# Designing a minibinder for a DUF4019 protein

The target is a DUF4019 domain-containing protein from Vogesella.

Target sequence: MPDTFFDRANDHWQQYTLPWLAQLDAGHHAGCWHTAAASLQQAITLADWQAALQALPPRQLRQLLACQHYRQPPAAAPCWVYQCISGNDEHAHRQETLTLQQQADGSWQVAGYFVHSADEQQG

Starting binder: MKKYTVKIEDKNGNTAEVEAELKEELDPEAEDDLLIEGSYQFFEEIKSIEITETLPDGKEYKRIIYLN

Backbone model:
């Protein structure tokens, strides 16, 4: 198996990241916050999280552009950073960056979610 | 996927090394942008990143990006 790093990253993306994104796309924003890592919950209140996501339209199938593996240090715990893109000729492209952080029990939770999008209101 | 190692140095002298894989169809500017953004997830002030691509035959190509 020639690319064990990507195979691990892709399995991890599918197992932990895509289900969280499915909640986001379904509009279950409170669920996304409650299942996020403590560091995300400490950085933003549930109310502010819901308000920030209210204007974010759901996205169709995402294409993974990059996966990056960060160790401790510099991260507080092992992390995977995933960058993906969605959109097409009819809709503005949206690039999303997700950080998954390993918890003390070995589980993985979303510790960061960032979006880079042009003119999403017209899309 | 293209295989990269990124060596990050911040303005305080802290360093890290990151393993990354990027989609093959990206142009070099898009690749640099993704690696830079990834680095900023954990560093607030970055002096430089050194990007090493490792090809399937084992050859390595390096470039360095100075930031500010």

All structures and binding effects described here come from computation, not measurement.

## 1. M1→A/E19→L

With M1→A/E19→L, binding is expected to fall sharply relative to the starting design. Originally, binder M1 rests on target F6, while binder E19, in strand 2, touches target F5 and pairs backbones with target H69. The variant cannot be placed reliably, so contacts do not explain the loss. The start remains the working design.

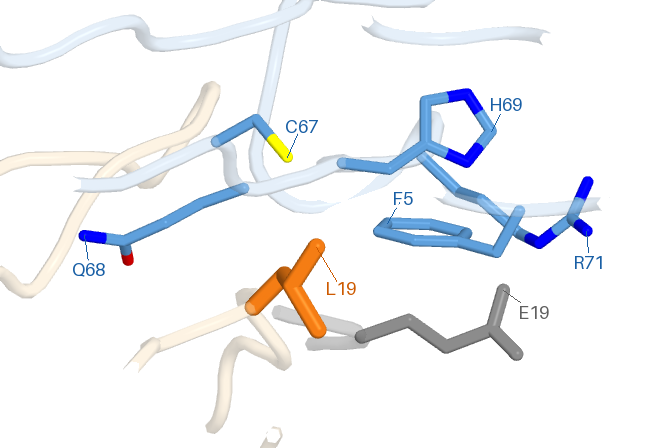
E19→L overlaid on the earlier pose, with the old side chain gray, the new one orange, and target residues including F5, H69 and R71 blue. Each close-up shows one of several predicted models, with close polar atoms joined by dashes; the description keeps to bonds found in a majority of the models.

## 2. V18→L/L34→I/G38→M

The prediction is that V18→L/L34→I/G38→M greatly weakens binding. In the working design, V18 and the backbone of helix residue G38 meet target Y70, and binder L34 lies against target L65 and Q83. No dependable pose emerges for the variant. Methionine may crowd the space beside Y70, but any of the mutations could be responsible.

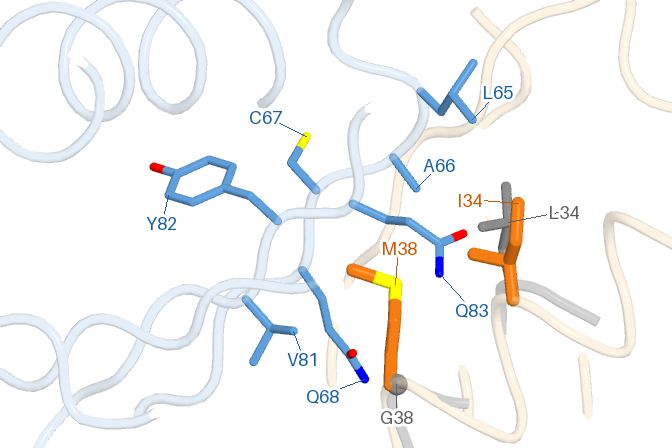
G38→M/L34→I with target L65, Q68, V81 and Q83.

## 3. F42→M/F43→N

Following F42→M/F43→N, the binder is predicted to hold the target less tightly. Its helix residue F42 fills a patch formed by target Y70, A75, C79, V81 and T99; methionine reaches only Y70 and C79. In the adjoining binder loop, N43 gives up the contact with target P74. Lost nonpolar packing is the likely cost.

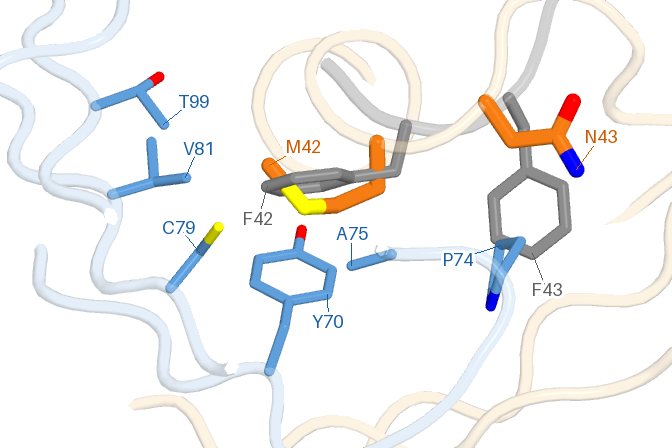
F42→M/F43→N with target Y70, P74, C79 and V81.

## 4. E21→M/S39→A

Where E21→M/S39→A is made, predicted affinity climbs. In binder strand 2, M21 keeps the backbone hydrogen bond to target C67 and extends its packing from target F5 to F6 and C67, a surface suited to a nonpolar chain. Binder A39 retains the backbone bond to target Y70. Either mutation could supply the gain, and both enter the working design.

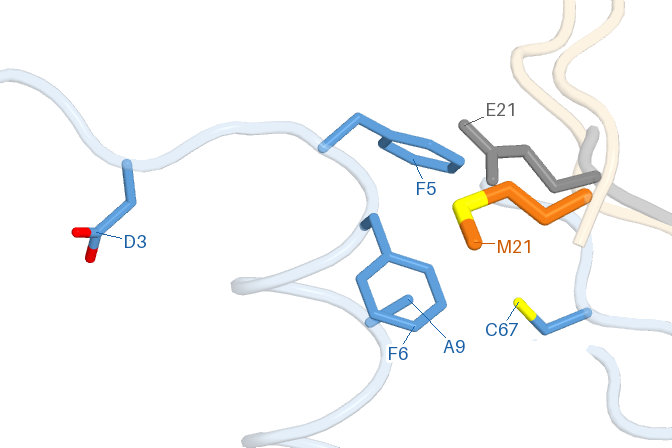
E21→M with target F5, F6, A9 and C67.

## 5. E19→S/L35→M

With E19→S/L35→M, binding is expected to stay level with the working design. Binder S19 loses a salt bridge to target R71 but still meets target F5 and the H69 backbone, suggesting that the bridge is dispensable. Binder helix position 35 only grazes target Q68 and Y70 with either side chain. Neither mutation is kept.

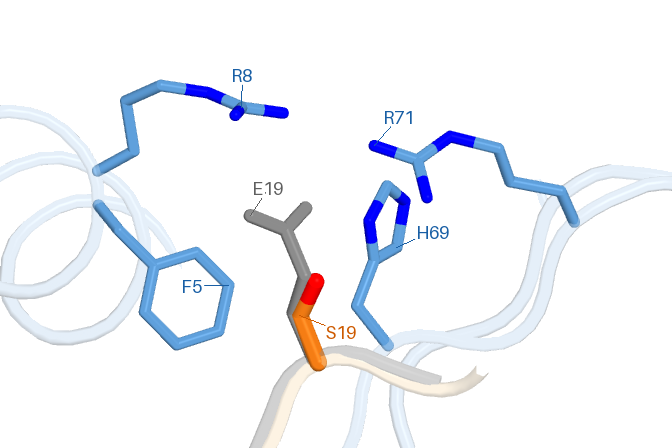
E19→S with target F5, R8, H69 and R71.

## 6. M21→R/L34→I/F42→Y

The prediction is that M21→R/L34→I/F42→Y leaves binding about unchanged. Binder R21 preserves methionine's contacts, plausibly through its long aliphatic stem. Binder I34 retains target Q83 but loses L65 and Q68. Binder Y42 still lies against target Y70 and C79, so a similarly sized aromatic ring seems acceptable. The working design stands.

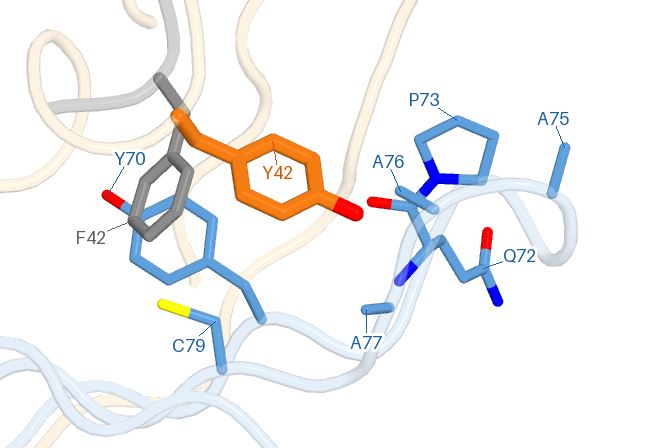
F42→Y with target Y70, P73, A76 and C79.

## 7. M21→E/L34→F/E37→F

Following M21→E/L34→F/E37→F, the binder is predicted to bind about as tightly as before. Binder E21 loses its packing against target C67, while binder F34 spreads across target A66 to Q68 and V81 to Q83. On the binder helix, F37 trades hydrogen bonds with target Q83, Q95 and T97 for packing against T97 and F114. Gains and losses may cancel, and the variant is set aside.

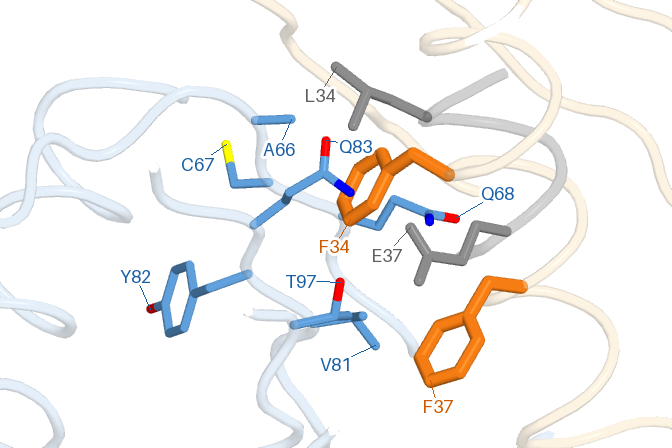
L34→F/E37→F with target Q68, V81, Q83 and T97.

## 8. V18→E/A39→M

Where V18→E/A39→M is made, computed affinity drops. Binder E18 gains a salt bridge to target R71, and binder M39 leans on target Y70. However, binder I8 loses target Y70 and binder A16 loses target P74. Extra charge and bulk around the tyrosine may disturb an already close fit.

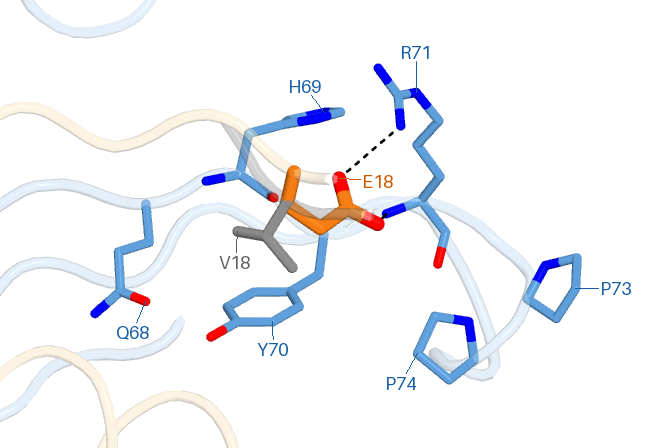
V18→E with target Q68, Y70 and R71.

## 9. E37→R/F42→Q

With E37→R/F42→Q, binding is expected to decrease. Binder R37 keeps a hydrogen bond to target Q95 but loses those to Q83 and T97. Binder Q42 touches only target Y70, leaving C79 and V81. Polar glutamine probably suits that nonpolar patch poorly, although its effect cannot be separated from the charge reversal.

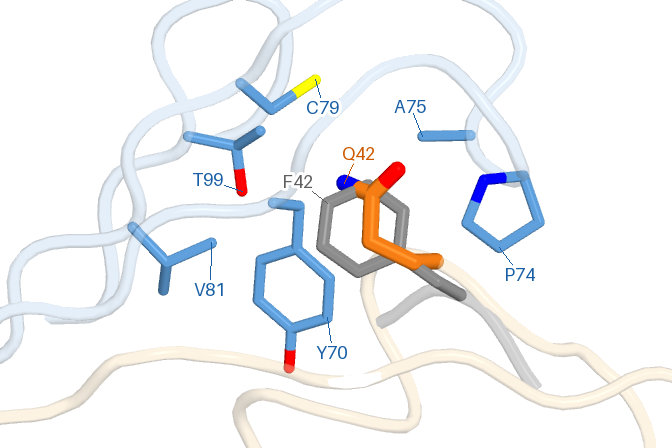
F42→Q with target Y70, C79 and V81.

## 10. G38→A/K62→T

The prediction is that G38→A/K62→T strengthens binding. Binder A38 nestles against target Y70, where glycine made a backbone hydrogen bond. Binder E19 gains a salt bridge to target R8, and binder Q41 a hydrogen bond to target T99. Alanine may fill a small gap and steady the helix. Binder position 62, in strand 4, makes no lasting target contact but could contribute indirectly. Both mutations join the working design.

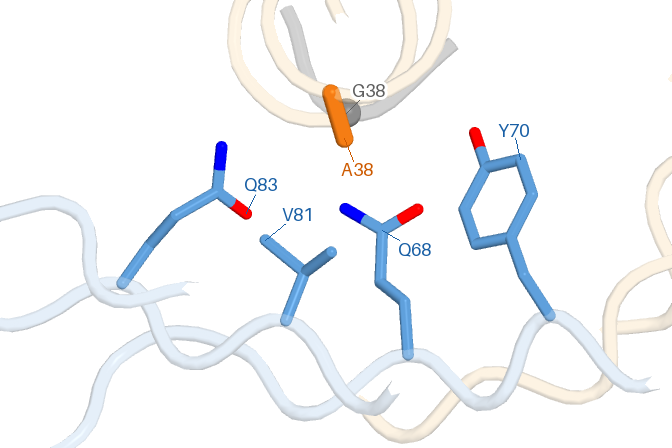
G38→A with target Q68, Y70, V81 and Q83.

## 11. A16→R/K23→R

Following A16→R/K23→R, modelled binding is about as tight as in the working design. In binder strand 2, R16 reaches target P73 and P74, whereas alanine only brushed Q72. In the binder loop, R23 keeps lysine's hydrogen bonds to target Q63 and L65. The added contact brings no evident benefit, and neither mutation is kept.

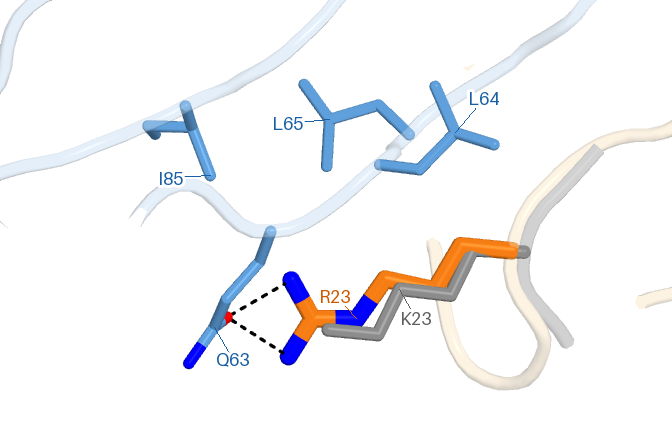
K23→R with target Q63, L64 and L65.

## 12. A20→D/Q41→V

Where A20→D/Q41→V is made, predicted affinity falls steeply. D20, in binder strand 2, forms a hydrogen bond to target Q68, but Q68 loses its bond to the backbone of binder L34. Binder V41 touches target T99 without glutamine's hydrogen bond. Confining a charge where alanine sat may compound these polar losses.

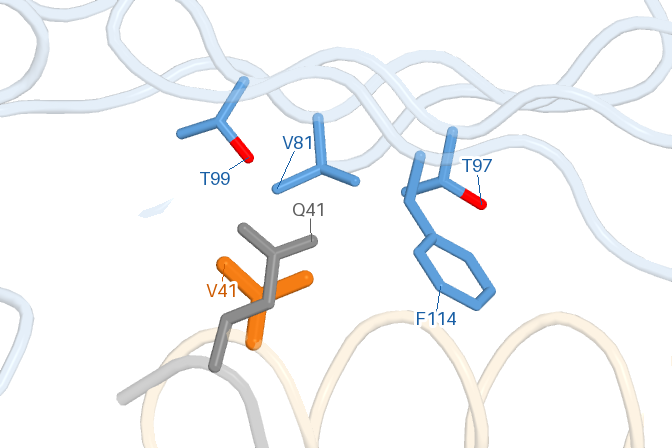
Q41→V with target V81, T97, T99 and F114.

## 13. K3→R/Y4→F/L35→F

With K3→R/Y4→F/L35→F, binding is expected to increase. In binder strand 1, K3 had no stable target partner; R3 lies against target F5 and forms a salt bridge with target D3, despite the nearby positive charge of target R8. Binder F35 settles onto target Q68, which leucine only grazed, while binder position 4 stays out of contact. Either new interaction could help, and all three mutations enter the working design.

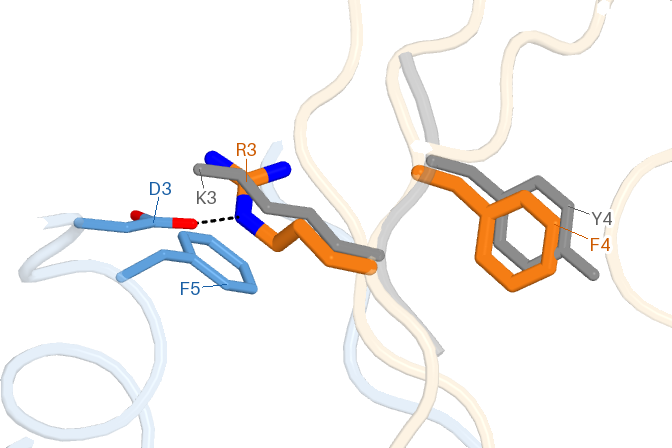
K3→R/Y4→F with target D3 and F5.

## 14. D33→Q/E37→H/F42→A

The prediction is that D33→Q/E37→H/F42→A weakens binding severely. Binder A42 retains target Y70 but cannot reach P73, C79 or V81, probably leaving a cavity. Binder H37 keeps hydrogen bonds to target T97 and H116 while losing Q83 and Q95. Binder helix position 33 has no persistent target contact either way.

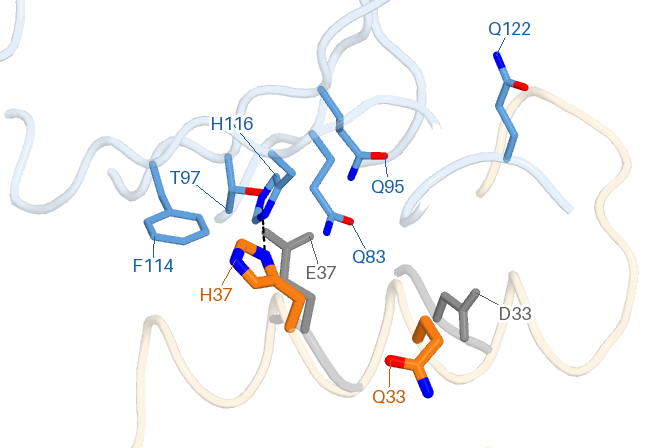
E37→H/D33→Q with target Q83, Q95, T97 and H116.

## 15. V18→K/F35→Y

Following V18→K/F35→Y, the binder is predicted to bind far less tightly. Binder K18 adds hydrogen bonds to valine's packing partners, target Q68 and Y70, while binder Y35 loses its hold on Q68. The new bonds may not repay the cost of drawing a charged group out of water.

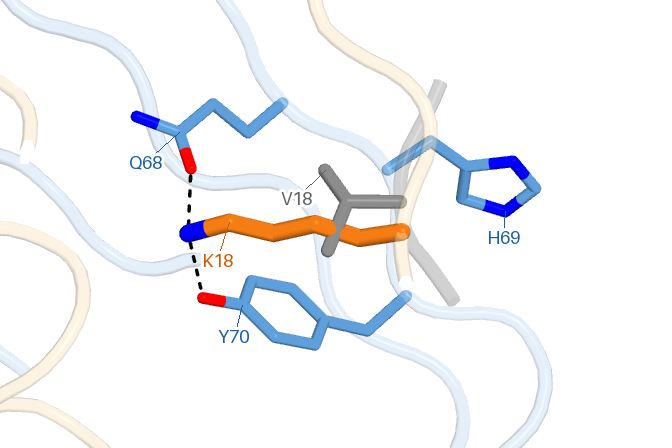
V18→K with target Q68, H69 and Y70.

## 16. K23→R/F42→T

Where K23→R/F42→T is made, modelled affinity declines. Binder R23 keeps the backbone pairing with target L65 and shifts a hydrogen bond from target Q63 to L64. Binder T42 holds only target P73, losing Y70, C79 and V81. Since K23→R appears tolerated in variant 11, the missing ring is the likelier cause.

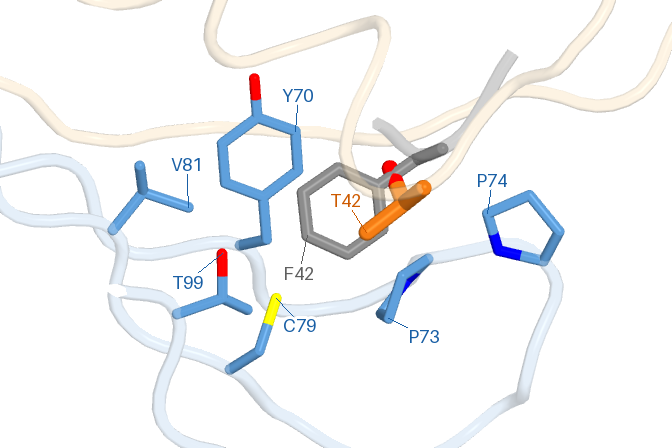
F42→T with target Y70, P73, C79 and V81.

## 17. E19→Q/F42→W

With E19→Q/F42→W, binding is expected to decrease. Binder Q19 loses the salt bridge to target R8. Binder W42 still covers target Y70, C79 and V81 and extends to T99 and Q101, but binder L34 loses its backbone bond to target Q68. The larger ring may shift the helix, or the lost bridge may matter.

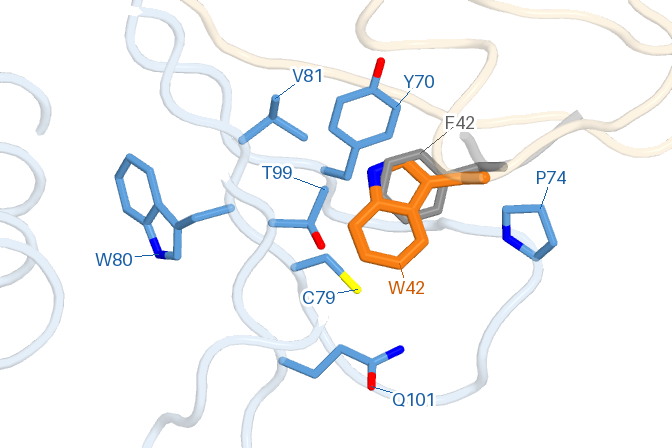
F42→W with target Y70, C79, V81, T99 and Q101.

## 18. F35→L/A39→E

The prediction is that F35→L/A39→E greatly weakens binding. Binder L35 merely skims target Q68, where phenylalanine rested. Binder E39 presses against target Y70 and hydrogen-bonds to it, while binder I8 loses that tyrosine. I8 also loses it in variant 8, suggesting that long side chains at binder position 39 disrupt this packing.

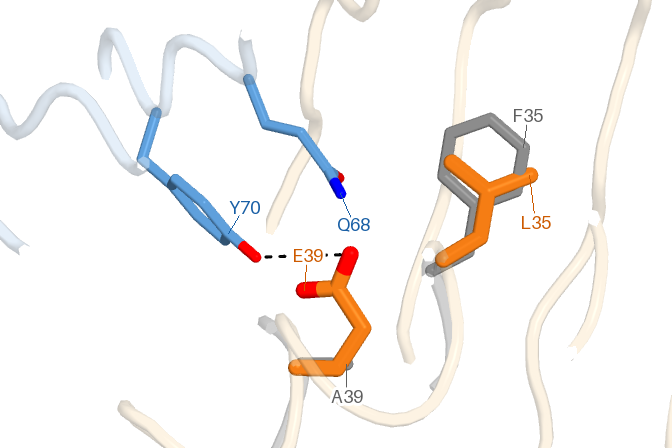
A39→E/F35→L with target Q68 and Y70.

## 19. E37→K/A38→E

Following E37→K/A38→E, the binder is predicted to bind less tightly. Binder K37 bonds only to target H116, giving up Q83, Q95 and T97. Binder E38 hydrogen-bonds to target Q83, which alanine scarcely reached, but binder L34 loses its backbone bonds to target Q68 and Q83. The new bond seems a poor replacement for that network.

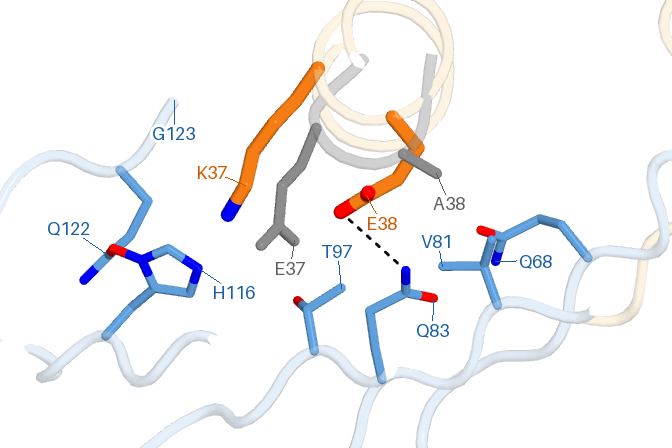
E37→K/A38→E with target Q68, Q83, T97 and H116.

## What this target wants from a binder

The best design is variant 13, carrying K3→R/Y4→F/E21→M/L35→F/G38→A/S39→A/K62→T. It has a confidently modelled interface and is predicted to bind far better than the start.

Final binder: MKRFTVKIEDKNGNTAEVEAMLKEELDPEAEDDLFIEAAYQFFEEIKSIEITETLPDGKEYTRIIYLN

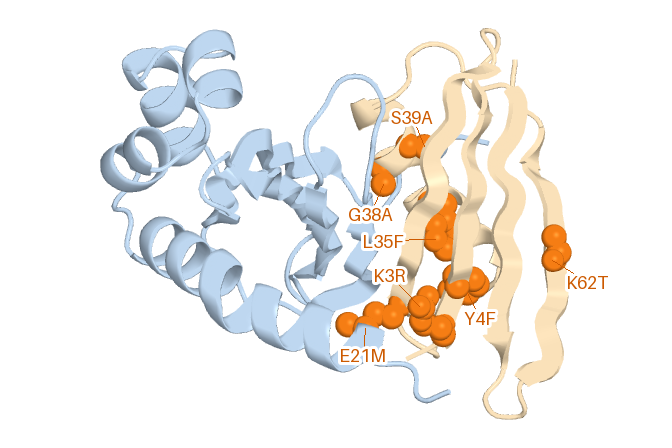
The final complex, with the target pale blue, the binder pale orange, and side chains that differ from the start as orange spheres.

Every variant combines mutations, so preferences at single positions are inferences. The predictions favor a binder whose positions 19, 21 and 23 pair backbones with target H69, C67 and L65, with some freedom in their side chains. Nearby, binder M21 covers target F5 and F6, and binder R3 complements target D3.

On the binder helix, they favor phenylalanine, or perhaps tyrosine, at 42 against target Y70 and C79, phenylalanine at 35 against target Q68, and alanines at 38 and 39. Binder L34, E37 and Q41 supply hydrogen bonds to the target's sheet, L34 through its backbone, although phenylalanines at 34 and 37 together appear tolerated.

The predictions disfavor variants with charges at binder positions 18, 20, 38 or 39, long side chains at 38 or 39, basic residues at 37, and nonaromatic residues or tryptophan at 42. Around target Q68 and Y70, they favor a close nonpolar fit over added hydrogen bonds from charged side chains.